# Nanobody variants against an MmcQ-like protein

An arginine on a helix of the target, an MmcQ-like protein, distinguished the binding site: all three complementarity-determining loops (CDRs) of the starting nanobody met at this one residue. All structures and binding outcomes described here were computed by a model, and none was measured.

Target sequence: MKPHEYPAVEALLLDQVGATSDMPFGPEVICYRVCGKIFAILAWQDSPMNLNLKCEPGRAMLLREQFAAIKPGYHMNKKHWNTLTLDGSLPLDFIREEIHHSYERVVAGLKKSERESLKGPRA

Starting nanobody: EVQLVESGGGVVQPGGSLRLSCAASGFTIGRYAMYWYRQAAGIERELIAAILPSGIILYVDSVKGRFTISRDNSENTMYLQMNSLRAEDTGLYYCAREINTRLYEGVEEGEFLSWGQGTLVTVSS

Computed backbone of the complex, before any changes:
Amino acid sequence: MKPHEYPAVEALLLDQVGATSDMPFGPEVICYRVCGKIFAILAWQDSPMNLNLKCEPGRAMLLREQFAAIKPGYHMNKKHWNTLTLDGSLPLDFIREEIHHSYERVVAGLKKSERESLKGPRA
Amino acid sequence: EVQLVESGGGVVQPGGSLRLSCAASGFTIGRYAMYWYRQAAGIERELIAAILPSGIILYVDSVKGRFTISRDNSENTMYLQMNSLRAEDTGLYYCAREINTRLYEGVEEGEFLSWGQGTLVTVSS
Repeated sequence: MKPHEYPAVEALLLDQVGATSDMPFGPEVICYRVCGKIFAILAWQDSPMNLNLKCEPGRAMLLREQFAAIKPGYHMNKKHWNTLTLDGSLPLDFIREEIHHSYERVVAGLKKSERESLKGPRA
Repeated sequence: EVQLVESGGGVVQPGGSLRLSCAASGFTIGRYAMYWYRQAAGIERELIAAILPSGIILYVDSVKGRFTISRDNSENTMYLQMNSLRAEDTGLYYCAREINTRLYEGVEEGEFLSWGQGTLVTVSS
């Protein structure tokens, strides 16, 4: 299996409506945000890379049990965050789903006006 | 509006089988993460199975090998085939859908799932 590459993973992260990125902790880590709130953290210089994502707690627990590449979030609220090791064992389609899931969890916690500003055309 | 309707519950002997259905309306079932939860008397709801849009399927250890989650996109319905049933499987079974905020579904801050009404499974000896 080949580790996932930074350009492919970043494209999935920035595909989320209203997503922005910054490096508040220096160049080794990229934070991805929606309305200022972090929905993903990518350690893009790790080999393989590590991706922190927010996750519904029950789902997070089942994912950790099923996938060796998924661990409780490092330095994050472990109930709500997972760390995905992007070593190629997790399919890219699944990673896209988990990125979108994390994005939606963060969006669900925004103010109503902020959530409505993110509505796209019809889905 | 989004609606989830569970059916297929009933009374069955230990070792028996039941097939639960979750009929969905107001959305396309294959586009969302879908879940089965169960609730025994006096206990909080427990996530037992999930099927993701990618087709990845997750189970809690206590049902692995006995329960099979599936979906039929042409009928917009999710299923839970329950085999080798045990007394501890008795409870209300709910299907649930992940909230999609991009389509605006009247979600209150902090709410994450839309629920059905539940179907009762009784495993009696």

Residues are numbered sequentially along each chain and belong to the binder unless assigned to the target. The arginine, target Arg59, formed a hydrogen bond with Tyr35 of CDR1, lay against Leu52 of CDR2 and paired with Glu98 of CDR3. CDR2 also covered a hydrophobic patch made by target Leu62, Leu63, Phe67 and Phe94, while CDR3 followed the helix bearing target His101, Glu104 and Ala108. Each design was made from the best one so far, termed the parent.

(1) The first design carried valine in place of Leu103 and was predicted to underperform the parent in binding the target. This CDR3 leucine had made no consistent contact, yet the variant could not be placed reliably on the target. The contacts did not explain the loss.

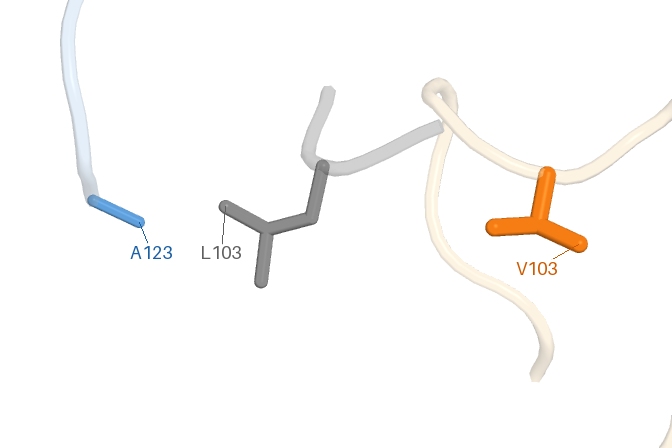
Valine in place of Leu103, overlaid on the parent's pose near target Ala123, with the old side chain gray, the new one orange and the target blue. Throughout, dashed lines are the polar contacts of just the one model drawn; the text goes by what most predictions agree on, which may be fewer bonds.

(2) With histidine in place of Ile57, asparagine in place of Glu98 and aspartate in place of Arg102, modelled binding seemed weaker than the parent's. Glu98 had formed the salt bridge to target Arg59 and a hydrogen bond to target His101; the Ile57 backbone had bonded to target Gln66, and Arg102 had rested on target Val17. No dependable complex emerged. Neutral asparagine cannot form a salt bridge, although its effect was not isolated.

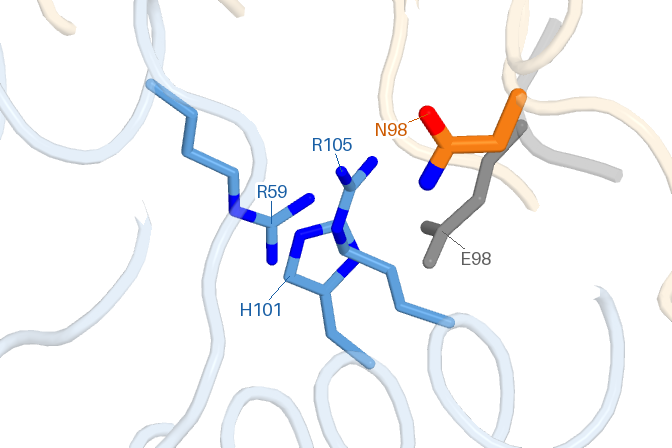
Asparagine in place of Glu98, with target Arg59, His101 and Arg105.

(3) For valine in place of Leu58, the predicted strength of binding shrank. The CDR2 leucine had nestled against target Leu62, Leu63 and Gln66. The variant's placement was uncertain, but valine, though also hydrophobic, was probably too short to fill the same space.

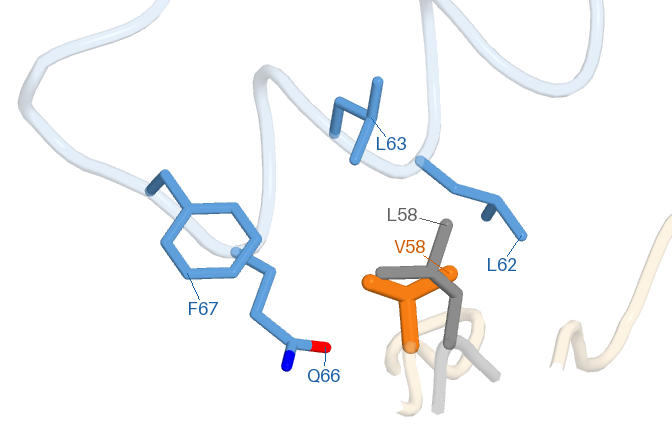
Valine in place of Leu58, with target Leu62, Leu63, Gln66 and Phe67.

(4) A design carrying arginine in place of Leu58 fell far below the parent in computed binding. It adopted no well-defined orientation on the target. The likely difficulty was burying a long, charged side chain against target Leu62 and Leu63, which offer nothing to replace its lost water.

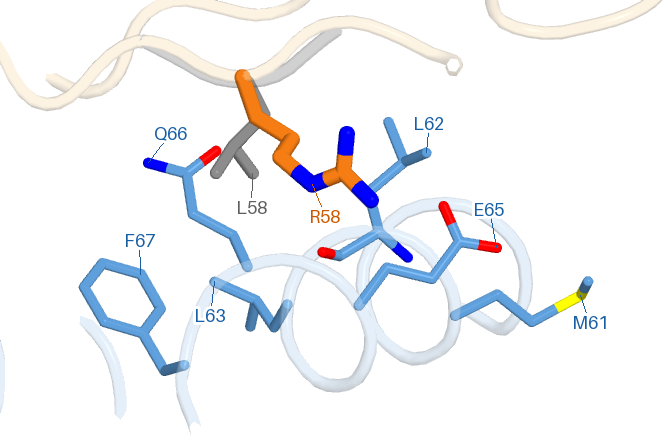
Arginine in place of Leu58, overlaid on the parent's pose beside target Leu62, Leu63, Glu65 and Gln66.

(5) With lysine in place of Ala33, glutamate in place of Leu52 and leucine in place of Phe112, the nanobody appeared in the model to bind far less strongly. Ala33 had grazed target Arg59, Leu52 had lain against target Arg59 and Phe94, and Phe112 against target Arg105 and Ala108. The new geometry was unresolved. Repulsion near the arginine, a charge on the hydrophobic patch and loss of an aromatic ring could each have contributed.

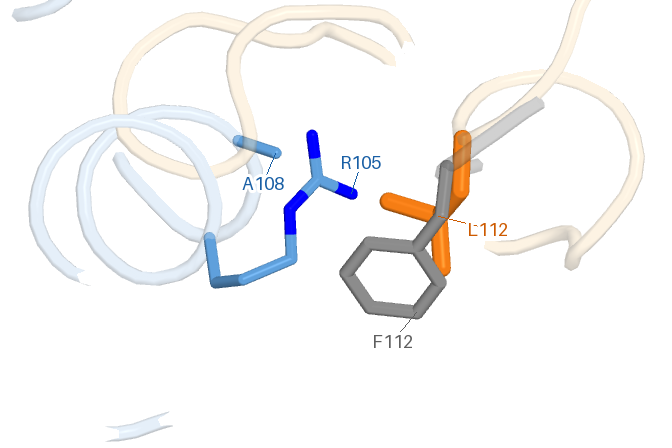
Leucine in place of Phe112, overlaid on the parent's pose beside target Arg105 and Ala108.

(6) For phenylalanine in place of Asn100, glutamate in place of Gly110 and phenylalanine in place of Glu111, predicted affinity dropped sharply. Asn100 and Glu111 had only brushed the target, whereas Gly110 had shared a main-chain hydrogen bond with target Ala108. A side chain at position 110 may have distorted this close approach, but with three mutations and no reliable complex the cause remained open.

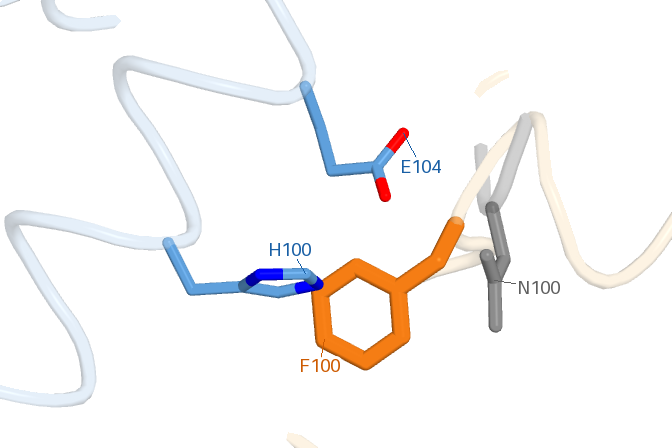
Phenylalanine in place of Asn100, with target His100 and Glu104.

(7) The design with serine in place of Leu58 was predicted to underperform the parent by a wide margin. Its position on the target was undetermined. Small, polar serine presumably left target Leu62 and Leu63 uncovered, which would explain why it fared worse than valine.

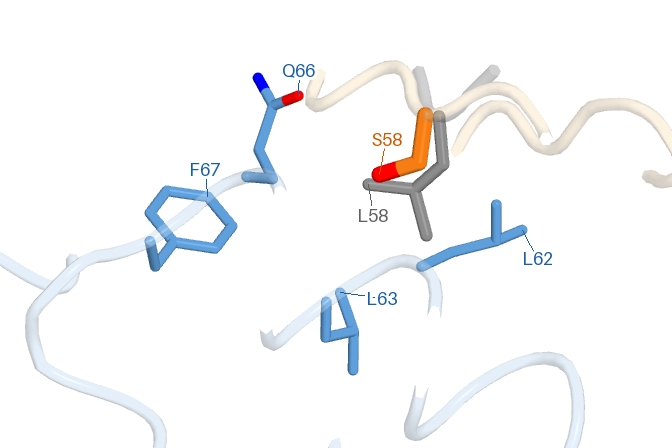
Serine in place of Leu58, with target Leu62, Leu63, Gln66 and Phe67.

(8) With serine in place of Pro53, modelled binding seemed far stronger than the parent's. Proline had merely leaned on target Glu97, whereas serine hydrogen-bonded to it through both backbone and side chain. Proline lacks an amide hydrogen, so supplying one beside a carboxylate plausibly accounted for much of the gain. Ser54 also gained contact with target Phe94, and Arg102 with target Leu118, while Phe112 left target Ala108. This design became the parent.

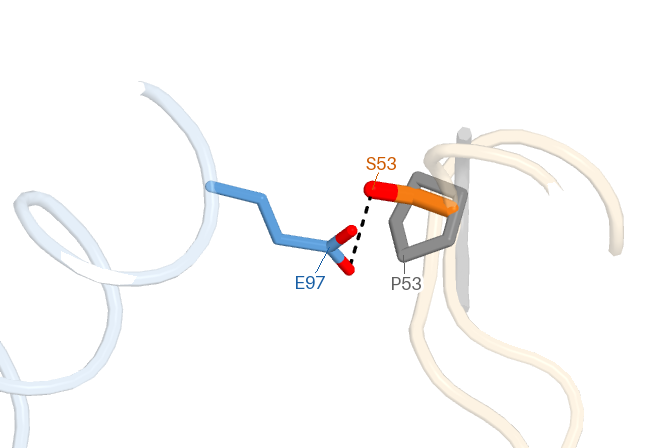
Serine in place of Pro53, with target Glu97.

(9) For leucine in place of Arg102 and lysine in place of Glu105, computed binding weakened. Leucine stayed against target Tyr103 and Leu118 but lost the arginine's contact with target Val17 and its hydrogen bond to the target Leu118 backbone. Lysine removed a like-charge approach to target Glu116 without finding a steady partner. Any relief of repulsion was apparently outweighed.

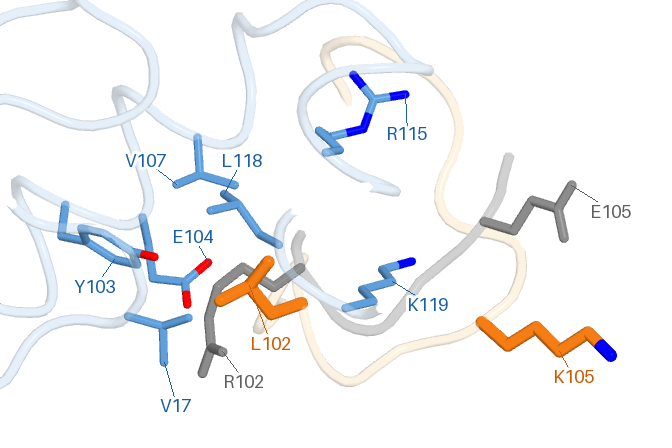
Leucine in place of Arg102 and lysine in place of Glu105, with target Val17, Tyr103 and Leu118.

(10) Carrying aspartate in place of Ala33, arginine in place of Ser53 and valine in place of Thr101, the next design greatly underperformed the parent in predicted binding. Ala33 had sat close to target Arg59 and Glu97, Ser53 had bonded to target Glu97, and Thr101 to target Glu104. No convincing complex formed. Removing hydroxyl partners from both glutamates while adding a nearby acid may have been jointly responsible.

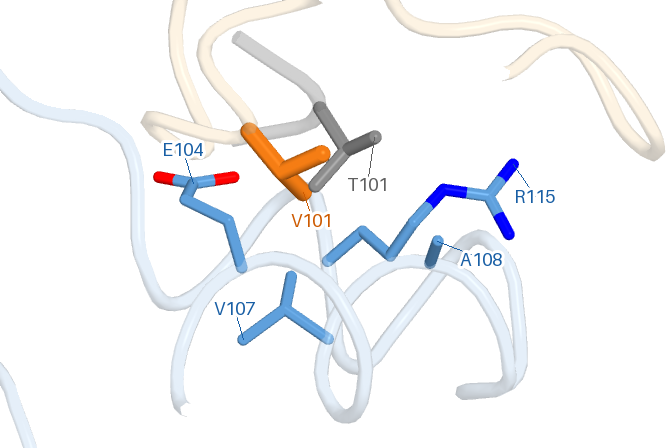
Valine in place of Thr101, overlaid on the parent's pose beside target Glu104, Val107 and Ala108.

(11) With phenylalanine in place of Tyr32 and glutamate in place of Tyr104, the nanobody appeared in the model to bind more strongly. Neither tyrosine had held a steady contact in the parent, and Phe32 made none. The new glutamate just reached target Lys119, suggesting some charge attraction, but so marginal a contact did not establish which mutation helped. Both were carried forward.

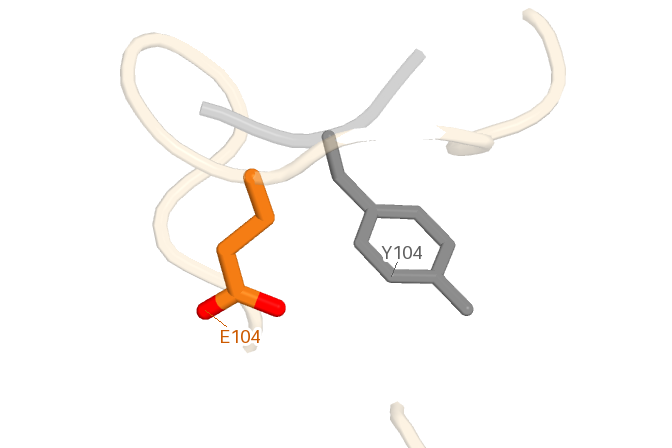
Glutamate in place of Tyr104, with no target residue near enough to be drawn.

(12) For phenylalanine in place of Ser54, the expected strength of binding fell steeply. Serine had fitted against target Asp93 and Phe94 and bonded to target Glu97 through backbone and hydroxyl. Phenylalanine touched target Asp93 and Glu97 but made neither bond. Hydrogen bonds from Ile57 to target Gln66 and from Arg102 to target Leu118 also disappeared, as though the ring had displaced the binder.

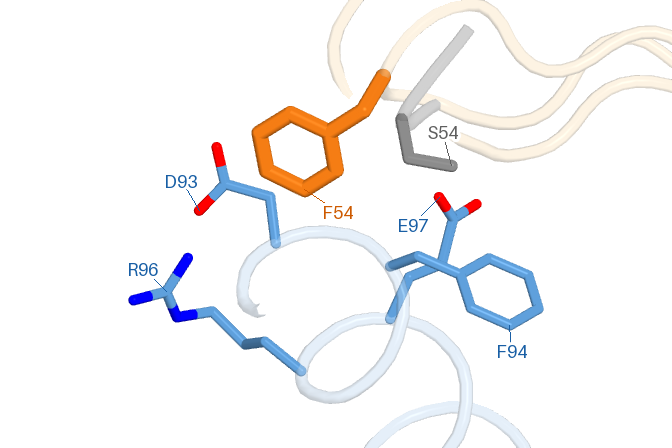
Phenylalanine in place of Ser54, with target Asp93, Phe94, Arg96 and Glu97.

(13) The design bearing histidine in place of Glu98 trailed the parent in computed binding. Histidine lay against target His101, but the hydrogen bond to that residue and the salt bridge to target Arg59 were gone. A largely neutral ring seemed a poor substitute for a carboxylate serving both partners.

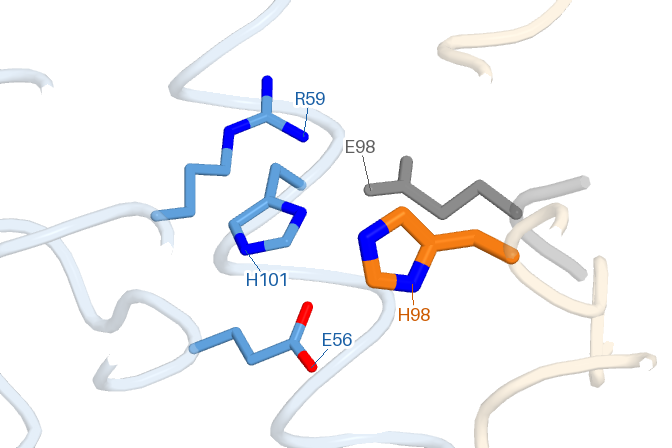
Histidine in place of Glu98, with target Glu56, Arg59 and His101.

(14) With aspartate in place of Glu109 and serine in place of Gly110, modelled binding seemed much weaker. Either acid at position 109 only skimmed the target, but Ser110 lost the glycine's main-chain bond to target Ala108. A new backbone bond from Arg102 to target Glu104 did not compensate. As in design 6, the loop may have needed glycine's conformational freedom, although Gly110 was never mutated alone.

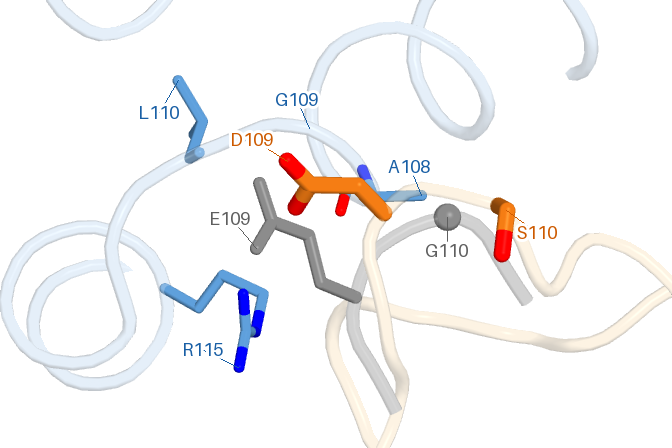
Aspartate in place of Glu109 and serine in place of Gly110, with target Ala108, Gly109, Leu110 and Arg115.

(15) For arginine in place of Ser53, histidine in place of Glu98 and glutamate in place of Leu103, predicted affinity shrank greatly. Arg53 kept only the backbone bond to target Glu97, His98 again lost the salt bridge and hydrogen bond, and Glu103 gave up the leucine's contact with target Arg122. Since His98 alone had cost less, one or both accompanying mutations probably added to the loss.

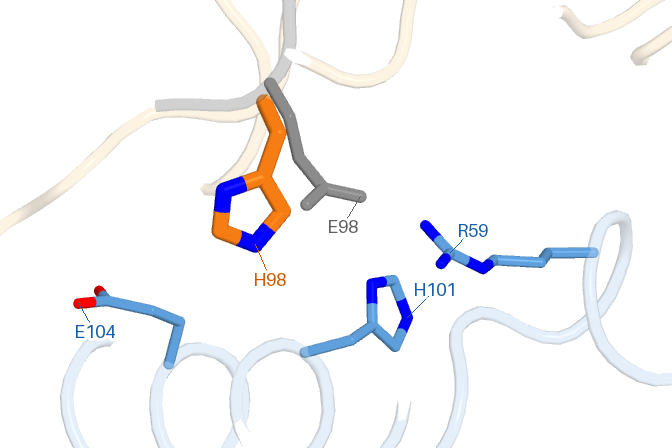
Histidine in place of Glu98, with target Arg59, His101 and Glu104.

(16) A design with tryptophan in place of Ile56 and alanine in place of Ile99 was computed to bind far less well than the parent. Tryptophan retained target Phe67 and Phe94 and also reached target Pro91, but Ser54 lost contact with target Phe94. Alanine gave up a glancing contact with target Arg105. Although contacts were gained elsewhere, crowding in CDR2 or reduced support for CDR3 may have prevailed.

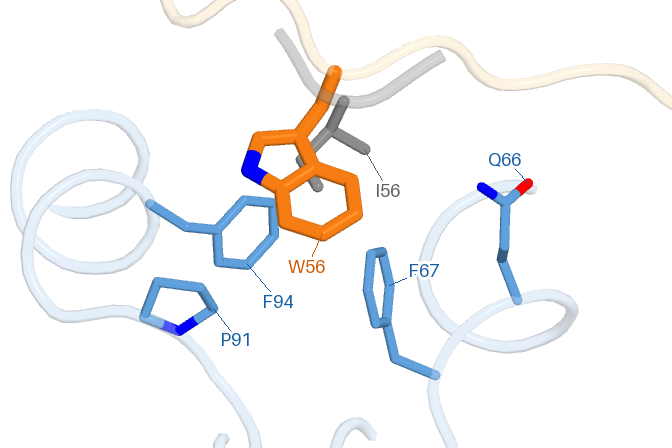
Tryptophan in place of Ile56, with target Gln66, Phe67, Pro91 and Phe94.

(17) With methionine in place of Ser53, isoleucine in place of Arg102 and tryptophan in place of Phe112, modelled binding seemed stronger. Met53 kept the backbone bond to target Glu97 and traded the hydroxyl bond for side-chain packing. Ile102 retained only the contact with target Leu118, while Trp112 added target His101 to the phenylalanine's partners, target Glu56 and Arg105. Tyr35 settled against target Arg59, and Thr101 left target Ala108. Broader packing may have offset the lost hydrogen bonds, though no mutation could be credited singly. This design became the parent.

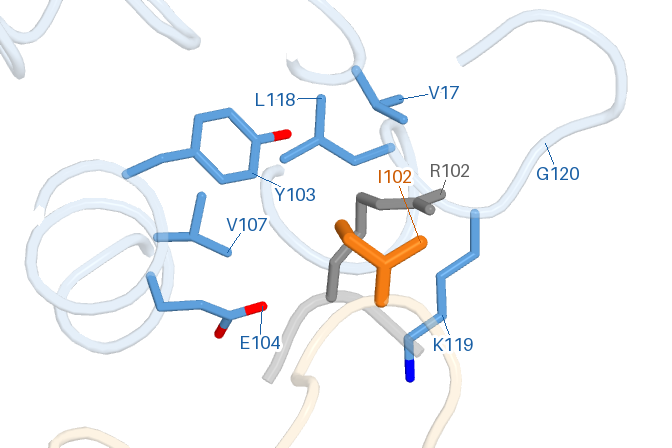
Isoleucine in place of Arg102, with target Val17, Tyr103 and Leu118.

(18) For tyrosine in place of both Leu58 and Glu109, the predicted strength of binding declined steeply. Tyr58 kept target Leu62 and Gln66 but lost target Leu63, while Tyr109 rested on target Gly109, which the glutamate had only grazed. Val60 also lost its packing against target Leu62, and Tyr35 against target Arg59. Given the earlier mutations of Leu58, a poorly fitting ring there was the likelier cause.

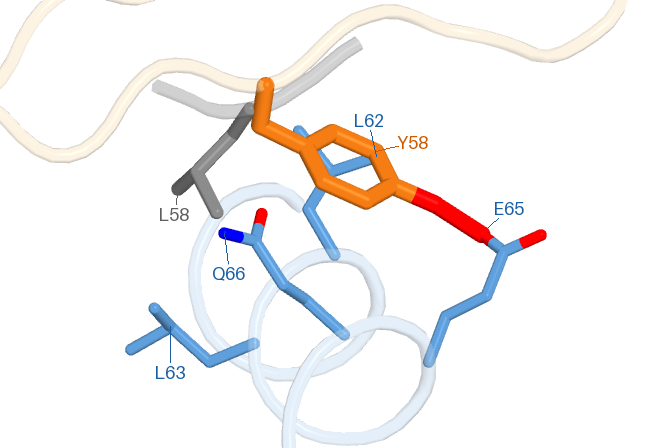
Tyrosine in place of Leu58, with target Leu62, Leu63, Glu65 and Gln66.

Design 17 was the best overall and was predicted to bind far more strongly than the starting nanobody, through a confidently modelled interface. It differed from the start by Phe32, Met53, Ile102, Glu104 and Trp112.

Final nanobody: EVQLVESGGGVVQPGGSLRLSCAASGFTIGRFAMYWYRQAAGIERELIAAILMSGIILYVDSVKGRFTISRDNSENTMYLQMNSLRAEDTGLYYCAREINTILEEGVEEGEWLSWGQGTLVTVSS

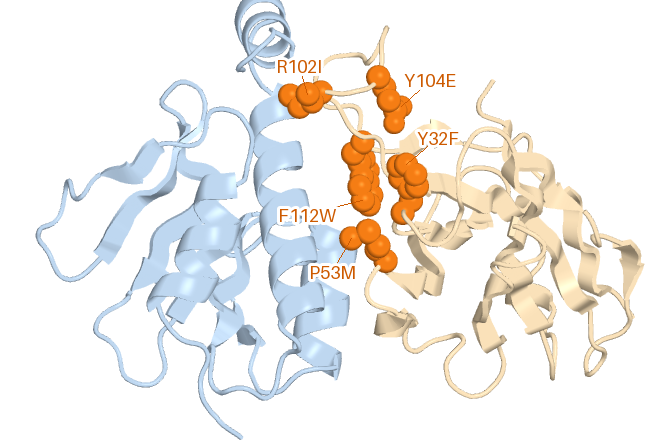
The whole final complex, with the target pale blue, the binder pale orange and the side chains that differ from the start as orange spheres.

The predictions favored aliphatic side chains of moderate size over the target's hydrophobic patch, supplied by Leu52, Ile56 and, most clearly, Leu58. Beside them, target Glu97 was best served by a free backbone amide at position 53, from serine or methionine, and a small hydroxyl-bearing residue at position 54. Target Arg59 and His101 called for a carboxylate at position 98, accompanied by the aromatic Tyr35 and Trp112. With support only from combined mutations, the predictions also favored Thr101 against target Glu104 and Gly110 against target Ala108. They disfavored proline at position 53, bulk at 54, shorter, polar or charged residues at 58, and loss of the negative charge at 98.